User: The target is a cyanovirin-N domain-containing protein from Ceratobasidium theobromae, possibly just one domain of it: MSFSRTSRNISLNGSTLRAECQRRDGSWGSWSEINTNNFLGNIDGEFQWGDANWTLTARSPSLSGSVLTATLQRRDQSWAPPTSIDLDENIANIDGTLTYQVSLQYDWRKV
The starting design is a 63-residue minibinder: NLLRELISKLQMFIQRYINQQANRARFKKEGKYSEETDARDEERSQETLQEIEETYEKILAAA

In silico complex, binder last:
Amino acid sequence: MSFSRTSRNISLNGSTLRAECQRRDGSWGSWSEINTNNFLGNIDGEFQWGDANWTLTARSPSLSGSVLTATLQRRDQSWAPPTSIDLDENIANIDGTLTYQVSLQYDWRKV
Amino acid sequence: NLLRELISKLQMFIQRYINQQANRARFKKEGKYSEETDARDEERSQETLQEIEETYEKILAAA
């Protein structure tokens, strides 16, 4: 599930992702925002889904399509090289609304 | 509707709490542990638990 192929005018302001999202019937006009700080974090200089507040320890964020790039601070306070995460991985357009995929298929073994 | 939204929010906070505890365990195993960083991680975990409690109470009020 993704959002970028059915959305346009995609932008990021701070932690807020905004896009015009196509509805299930193919119509446009649905603007949606989602706060990525609610589900995306920085763990030791790397992005992590299912955490929070990535912007508090980030520098120079930029968005290219659905790919977020930033410089993230490590636990030892050093700065990691620029790193990226594809927001299409866990953000979907559900009938014109940007939605974080909190899935019942969560694989706890990998955490 | 409001109840569905609250349930989704609760699931998000529960996932966050689980990840927070898993990350703390991983940092201990990887030697990236200090008392200062673990105290900070504990504070973040308690904030998440508070969000869980608050969301649960909103669900009860909406039921």
């Amino acid at each position: 599930m993704s959002f970028s192929r059915t959305s346009r005018n995609i932008s990021l302001n701070g932690s807020t992702l905004r896009a015009e999202c196509q509805r299930r019937d193919g119509s446009w006009g649905s603007w949606s925002e989602i706060n990525t700080n609610n589900f995306l974090g920085n763990i030791d200089g790397e992005f992590q889904w299912g955490d929070a507040n990535w912007t508090l320890t980030a520098r120079s964020p930029s968005l290219s399509g659905s790919v977020l790039t930033a410089t993230l601070q490590r636990r030892d306070q050093s700065w990691a090289p620029p790193t990226s995460i594809d927001l299409d991985e866990n953000i979907a357009n559900i009938d014109g609304t940007l939605t974080y995929q909190v899935s019942l298929q969560y694989d706890w073994r990998k955490v | 509707n409001l109840l569905r939204e609250l349930i989704s929010k609760l699931q998000m906070f529960i996932q966050r709490y689980i990840n927070q505890q898993a990350n703390r365990a991983r940092f201990k195993k990887e030697g990236k542990y200090s008392e200062e960083t673990d105290a900070r991680d504990e504070e973040r975990s308690q904030e998440t638990l508070q969000e869980i409690e608050e969301t649960y109470e909103k669900i009860l009020a909406a039921a």
Where do they meet?

Model: The binder's first helix lies against target residues Asn38, Ile43, Gln48 to Gly50, Ala52 and Tyr100. The following loop reaches the target's Asp44, and the second helix meets its Arg75. All structures and binding changes here are computed, not measured.

User: Taking that design as the reference, what do N19Y and N23R do?

Model: Predicted affinity falls. In the reference, the binder's Asn19 hydrogen-bonds to the target backbone at Trp49 and Gly50, and its Asn23 to the target's Gln48. Both small amides become much longer side chains, but the mutant has no reliable placement to show which is responsible. The reference stays.

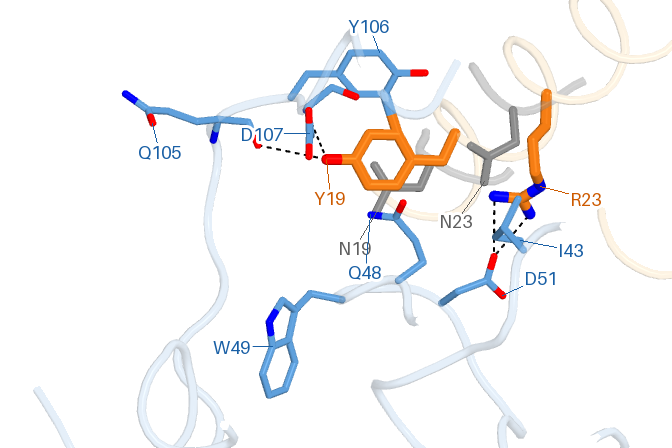
N19Y and N23R near target Gln48, Trp49 and Tyr106, with old side chains gray, new ones orange and target residues blue. Only one of the repeated predictions is pictured each time, with dashes for its possible hydrogen bonds; a bond that most other predictions lack is treated as absent in the text.

User: And N23R with T37S?

Model: Predicted binding is much weaker, so neither is kept. Binder Thr37 touches and hydrogen-bonds to target Arg75; serine retains the hydroxyl but lacks the methyl group. Binder Asn23 is also replaced again, though the uncertain structure leaves the cause open.

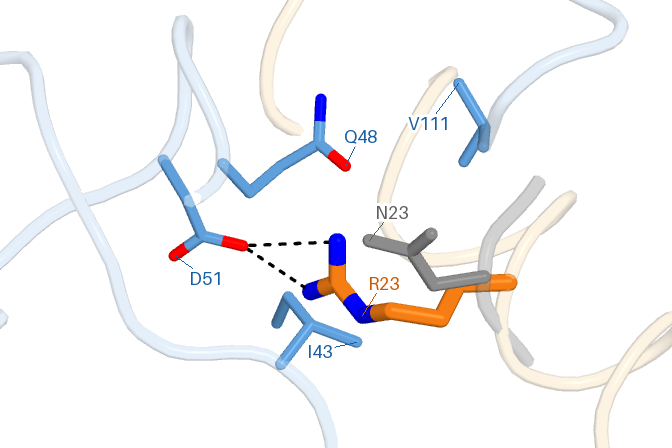
N23R beside target Ile43 and Gln48.

User: What about M12G and K32A?

Model: They are predicted to destabilize the complex greatly, and are dropped. Binder Met12 rests against target Asn38, and binder Lys32 forms a salt bridge with target Asp44. The swaps remove both the bulk and the charge, and glycine also tends to loosen helices. Any of these could explain the ill-defined complex.

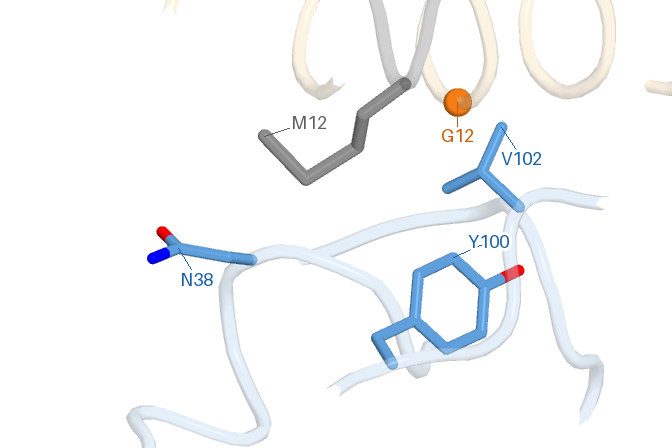
M12G near target Asn38 and Tyr100, with the mutant overlaid on the earlier pose.

User: How do N23E and R44M fare?

Model: This mutant ranks far worse and is discarded. Glutamate puts a negative charge where binder Asn23 meets target Ile43 and Gln48, near the acidic Asp51, which may be unfavorable. Binder Arg44 has no consistent target contact here, and the new arrangement is too uncertain to interpret.

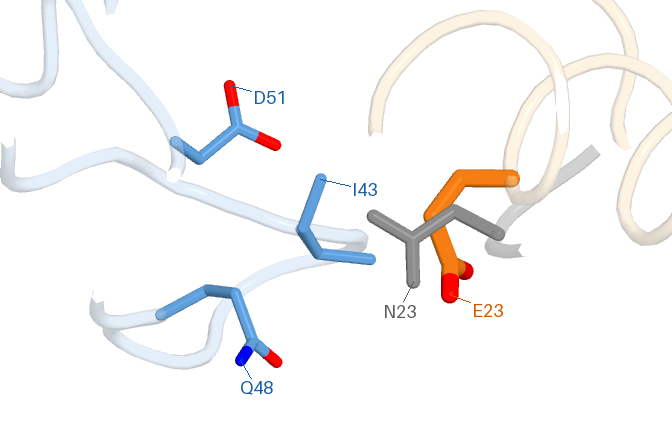
N23E among target Ile43, Gln48 and Asp51.

User: What happens with A22V and K32I?

Model: The predicted effect is strongly negative, leaving the reference unchanged. Binder Ala22 only grazes target Val111, and valine is less suited to a helix. Isoleucine cannot replace binder Lys32's salt bridge to target Asp44. That charge may matter, although no dependable binding mode emerges to confirm it.

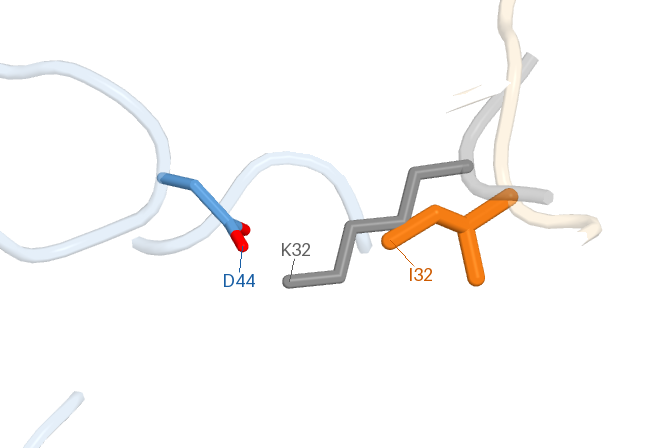
K32I beside target Asp44, with the mutant overlaid on the earlier pose.

User: And Q20I with D38E?

Model: Predicted affinity rises, and this mutant becomes the reference. Neither binder position holds a lasting contact with the target before or after, so the contacts do not explain the gain.

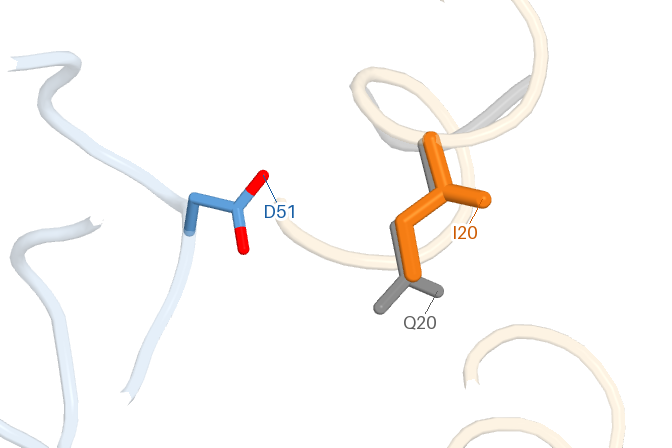
Q20I near target Asp51.

User: What do Q15V and F27H do?

Model: Predicted affinity falls sharply, so the reference stands. Binder Gln15 hydrogen-bonds to target Tyr100 and the Ser103 backbone, which valine's side chain cannot do. Binder Phe27 lies against target Ile43, Asp44 and Arg75, and histidine is smaller and more polar. Either loss could account for the poorly determined interface.

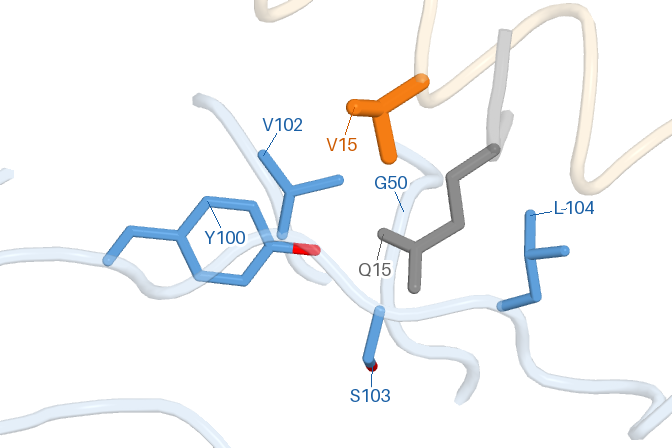
Q15V among target Gly50, Tyr100 and Ser103.

User: How about N19Y with R44H?

Model: The pair is predicted to stabilize the complex, and both enter the reference. Binder Tyr19 gives up asparagine's bonds to the target's Trp49 and Gly50 backbone, but reaches the backbone of Ser103 and Gln105 and leans against Tyr106. Its long ring and terminal hydroxyl seem to suit that loop.

Binder Arg44, which by now has a salt bridge to target Asp51, becomes a histidine that touches and hydrogen-bonds to it. Binder Met12 also shifts from target Asn38 to Tyr100. N19Y appeared earlier in a mutant that ranked worse, so context seems to matter.

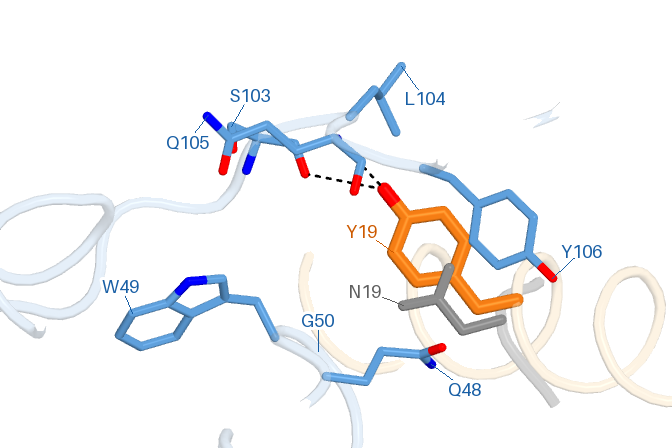
N19Y between target Trp49 and the Ser103 to Tyr106 loop.

User: What about I20S, K32R and R40W together?

Model: Predicted binding is stronger, and all three are carried forward. Binder Ser20 hydrogen-bonds to target Gln48, where isoleucine only brushed Asp51. Binder Arg32 keeps the salt bridge to target Asp44, adds one to Glu46 and bonds to the Asp44 backbone, as its broad guanidinium group allows. Binder Trp40 covers the hydrophobic target Ile43, replacing an arginine that skimmed the like-charged Arg75. Each is a plausible contributor, but none is isolated.

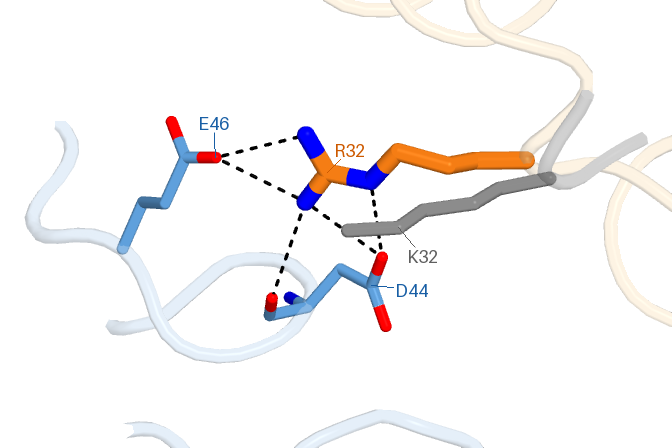
K32R with target Asp44 and Glu46, the old binder overlaid on the new pose.

User: And S8N with Y19I?

Model: The mutant ranks much worse and is set aside. Binder Ser8 has only a marginal contact with target Tyr100. Binder Tyr19, however, nestles among target Gln48, Trp49, Leu104 and Tyr106 while bonding to the loop's backbone. Isoleucine lacks both its reach and its hydroxyl, making that the likelier cause, though the mutant's placement is unresolved.

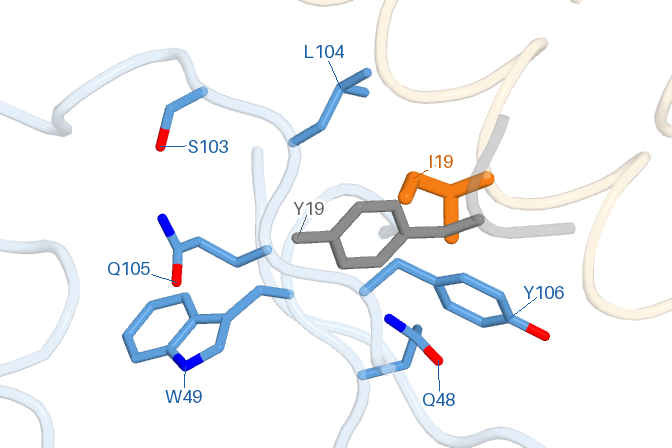
Y19I near target Gln48, Trp49, Leu104 and Tyr106.

User: What do S8T and N23R give?

Model: The predicted effect is positive, making this the reference. Binder Thr8, with its extra methyl, sits against target Tyr100. Binder Arg23 keeps asparagine's hydrogen bond to target Gln48 and trades contact with Tyr106 for Ile43, despite approaching the positive Arg75. Binder Ser20 loses its bond to target Gln48.

N23R featured in two mutants that ranked worse, so either the changed surroundings now accommodate it or its partner swaps decide the outcome.

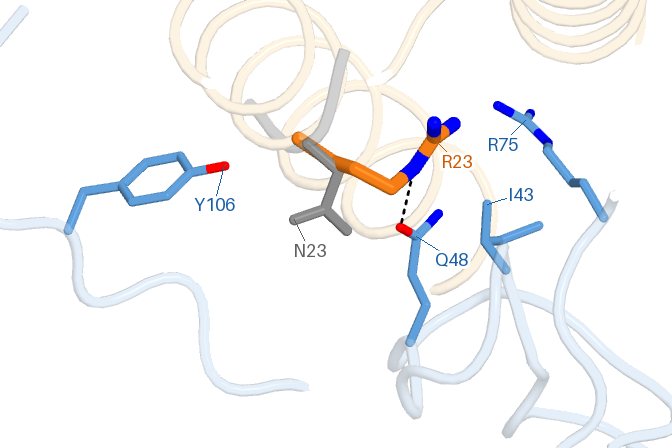
N23R among target Ile43, Gln48, Arg75 and Tyr106.

User: How do Y19N and F27W compare?

Model: Predicted binding is weaker, and the reference holds. Binder Asn19 touches target Gln48 and bonds to the Trp49 backbone, replacing tyrosine's packing against Trp49. Binder Trp27 contacts target Ile43 and Asp44, whereas phenylalanine met Asp44 and Glu46. Elsewhere, binder Thr8 leaves target Tyr100 and binder Gln15 loses a bond to target Asn90, suggesting the helix sits less snugly.

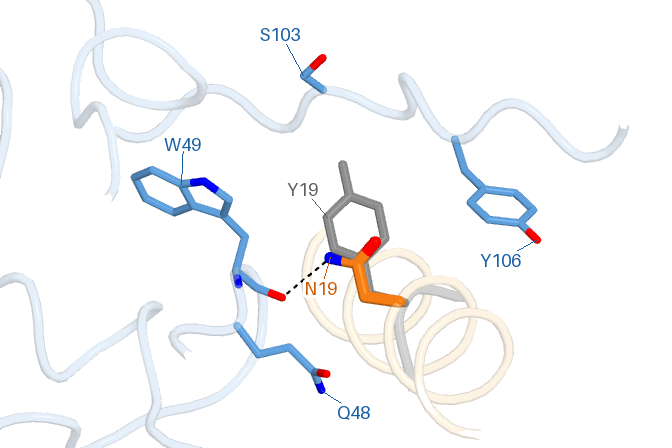
Y19N near target Gln48, Trp49 and Tyr106.

User: And A25Y with Y33S?

Model: This mutant ranks better and takes over as the reference. Binder Ala25 makes no regular contact, but tyrosine reaches the target's Val111, plausibly extending the hydrophobic interface. Binder position 33 does not engage the target with either residue, though an indirect effect remains possible.

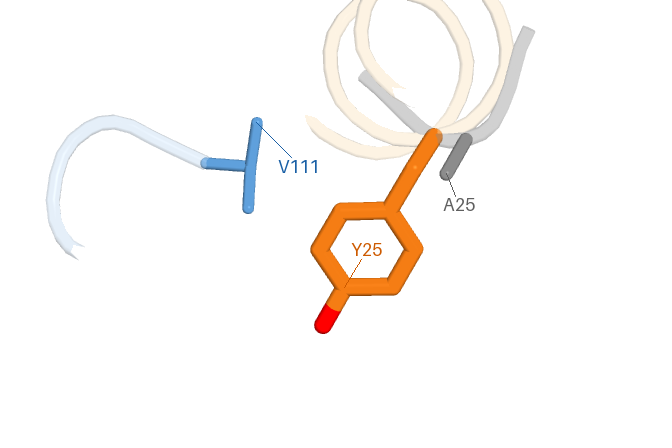
A25Y beside target Val111.

User: What about Q11D and Y19G?

Model: Predicted affinity drops steeply, so both are rejected. Binder Gln11 lies against target Val102, a nonpolar neighbor for a short, charged aspartate. Glycine removes the binder ring that contacts target Gln48, Trp49 and Tyr106. Both seem costly, but the modelled complex is too doubtful to separate them.

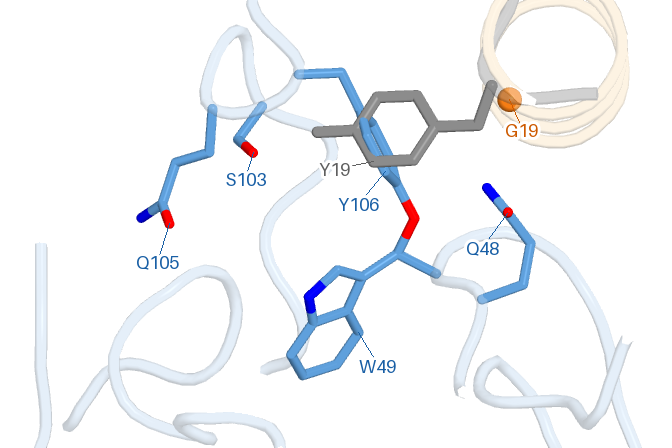
Y19G near target Gln48, Trp49 and Tyr106.

User: What happens with R16L, Y19Q and H44N?

Model: Together they are predicted to destabilize the complex severely, and none is kept. Leucine cannot reproduce binder Arg16's salt bridge to target Asp51 or its bond to the Gly50 backbone. Glutamine lacks binder Tyr19's aromatic face, and asparagine may not preserve binder His44's bond to target Asp51. Without a trustworthy structure, these remain inferences.

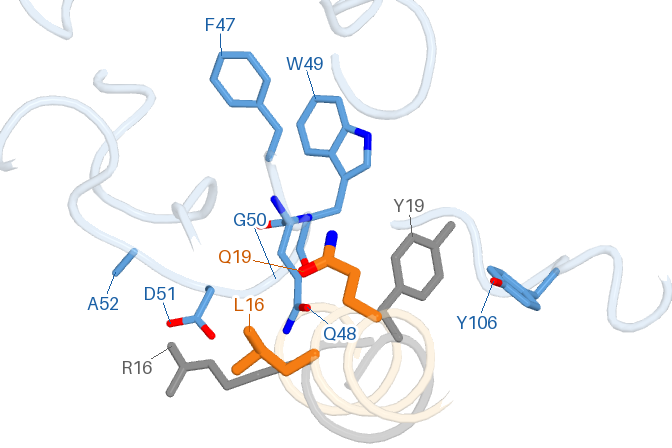
Y19Q and R16L near target Trp49, Gly50, Asp51 and Tyr106, with the mutant overlaid on the earlier pose.

User: And Q11I with M12V?

Model: Predicted binding is far weaker, so the reference remains. Binder Met12 stretches across target Phe39, Gly50 and Tyr100, probably beyond valine's reach. Isoleucine might suit target Val102, which binder Gln11 touches, but adjacent beta-branched residues may strain the helix. The mutant settles into no clear position.

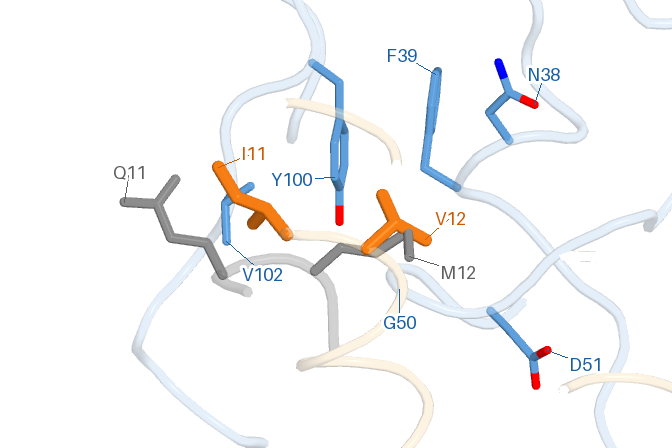
M12V and Q11I near target Phe39, Gly50, Tyr100 and Val102.

User: Which design is best overall?

Model: The reference that gained A25Y and Y33S. It ranks far better than the start and has a confidently predicted interface. Altogether it carries S8T, N19Y, Q20S, N23R, A25Y, K32R, Y33S, D38E, R40W and R44H.

Its sequence is: NLLRELITKLQMFIQRYIYSQARRYRFKKEGRSSEETEAWDEEHSQETLQEIEETYEKILAAA

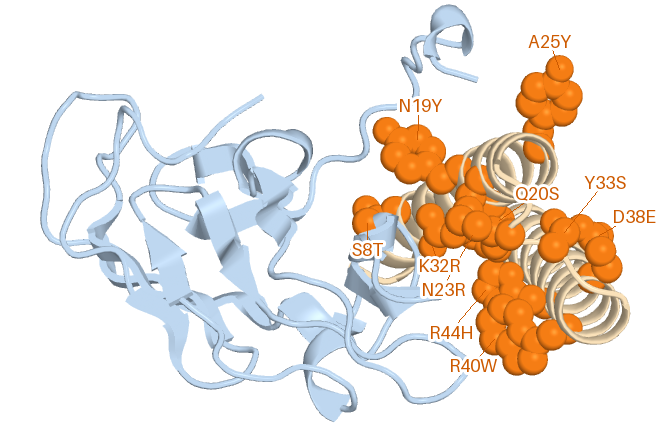
The final complex, with the target pale blue, the binder pale orange and side chains that differ from the start as orange spheres.

User: What does this target want from a binder?

Model: The predictions favor a first helix with a long, flexible hydrophobic side chain at 12, against target Phe39 and Tyr100; glutamine at 15, bonding to target Asn90, Tyr100 and nearby backbone; and tyrosine at 19, against target Trp49 and Tyr106. Binder Thr8, Ile18, Ala22 and Tyr25 extend the packing over target Tyr100, Trp108 and Val111.

Around that core, they favor complementary charges: binder Arg16 facing target Asp51, binder Arg26 and Arg32 at the acidic Asp44 and Glu46 patch, and binder Asp41 facing target Arg75. Binder Phe27 adds an aromatic face at that patch, and binder Trp40 covers target Ile43. Arginine at binder position 23 appears to depend on context.

They disfavor shortening binder Met12, replacing Gln15 or Tyr19, and removing the positive charge at 16 or 32. Since every mutant combines swaps, these preferences are inferred from patterns rather than established singly.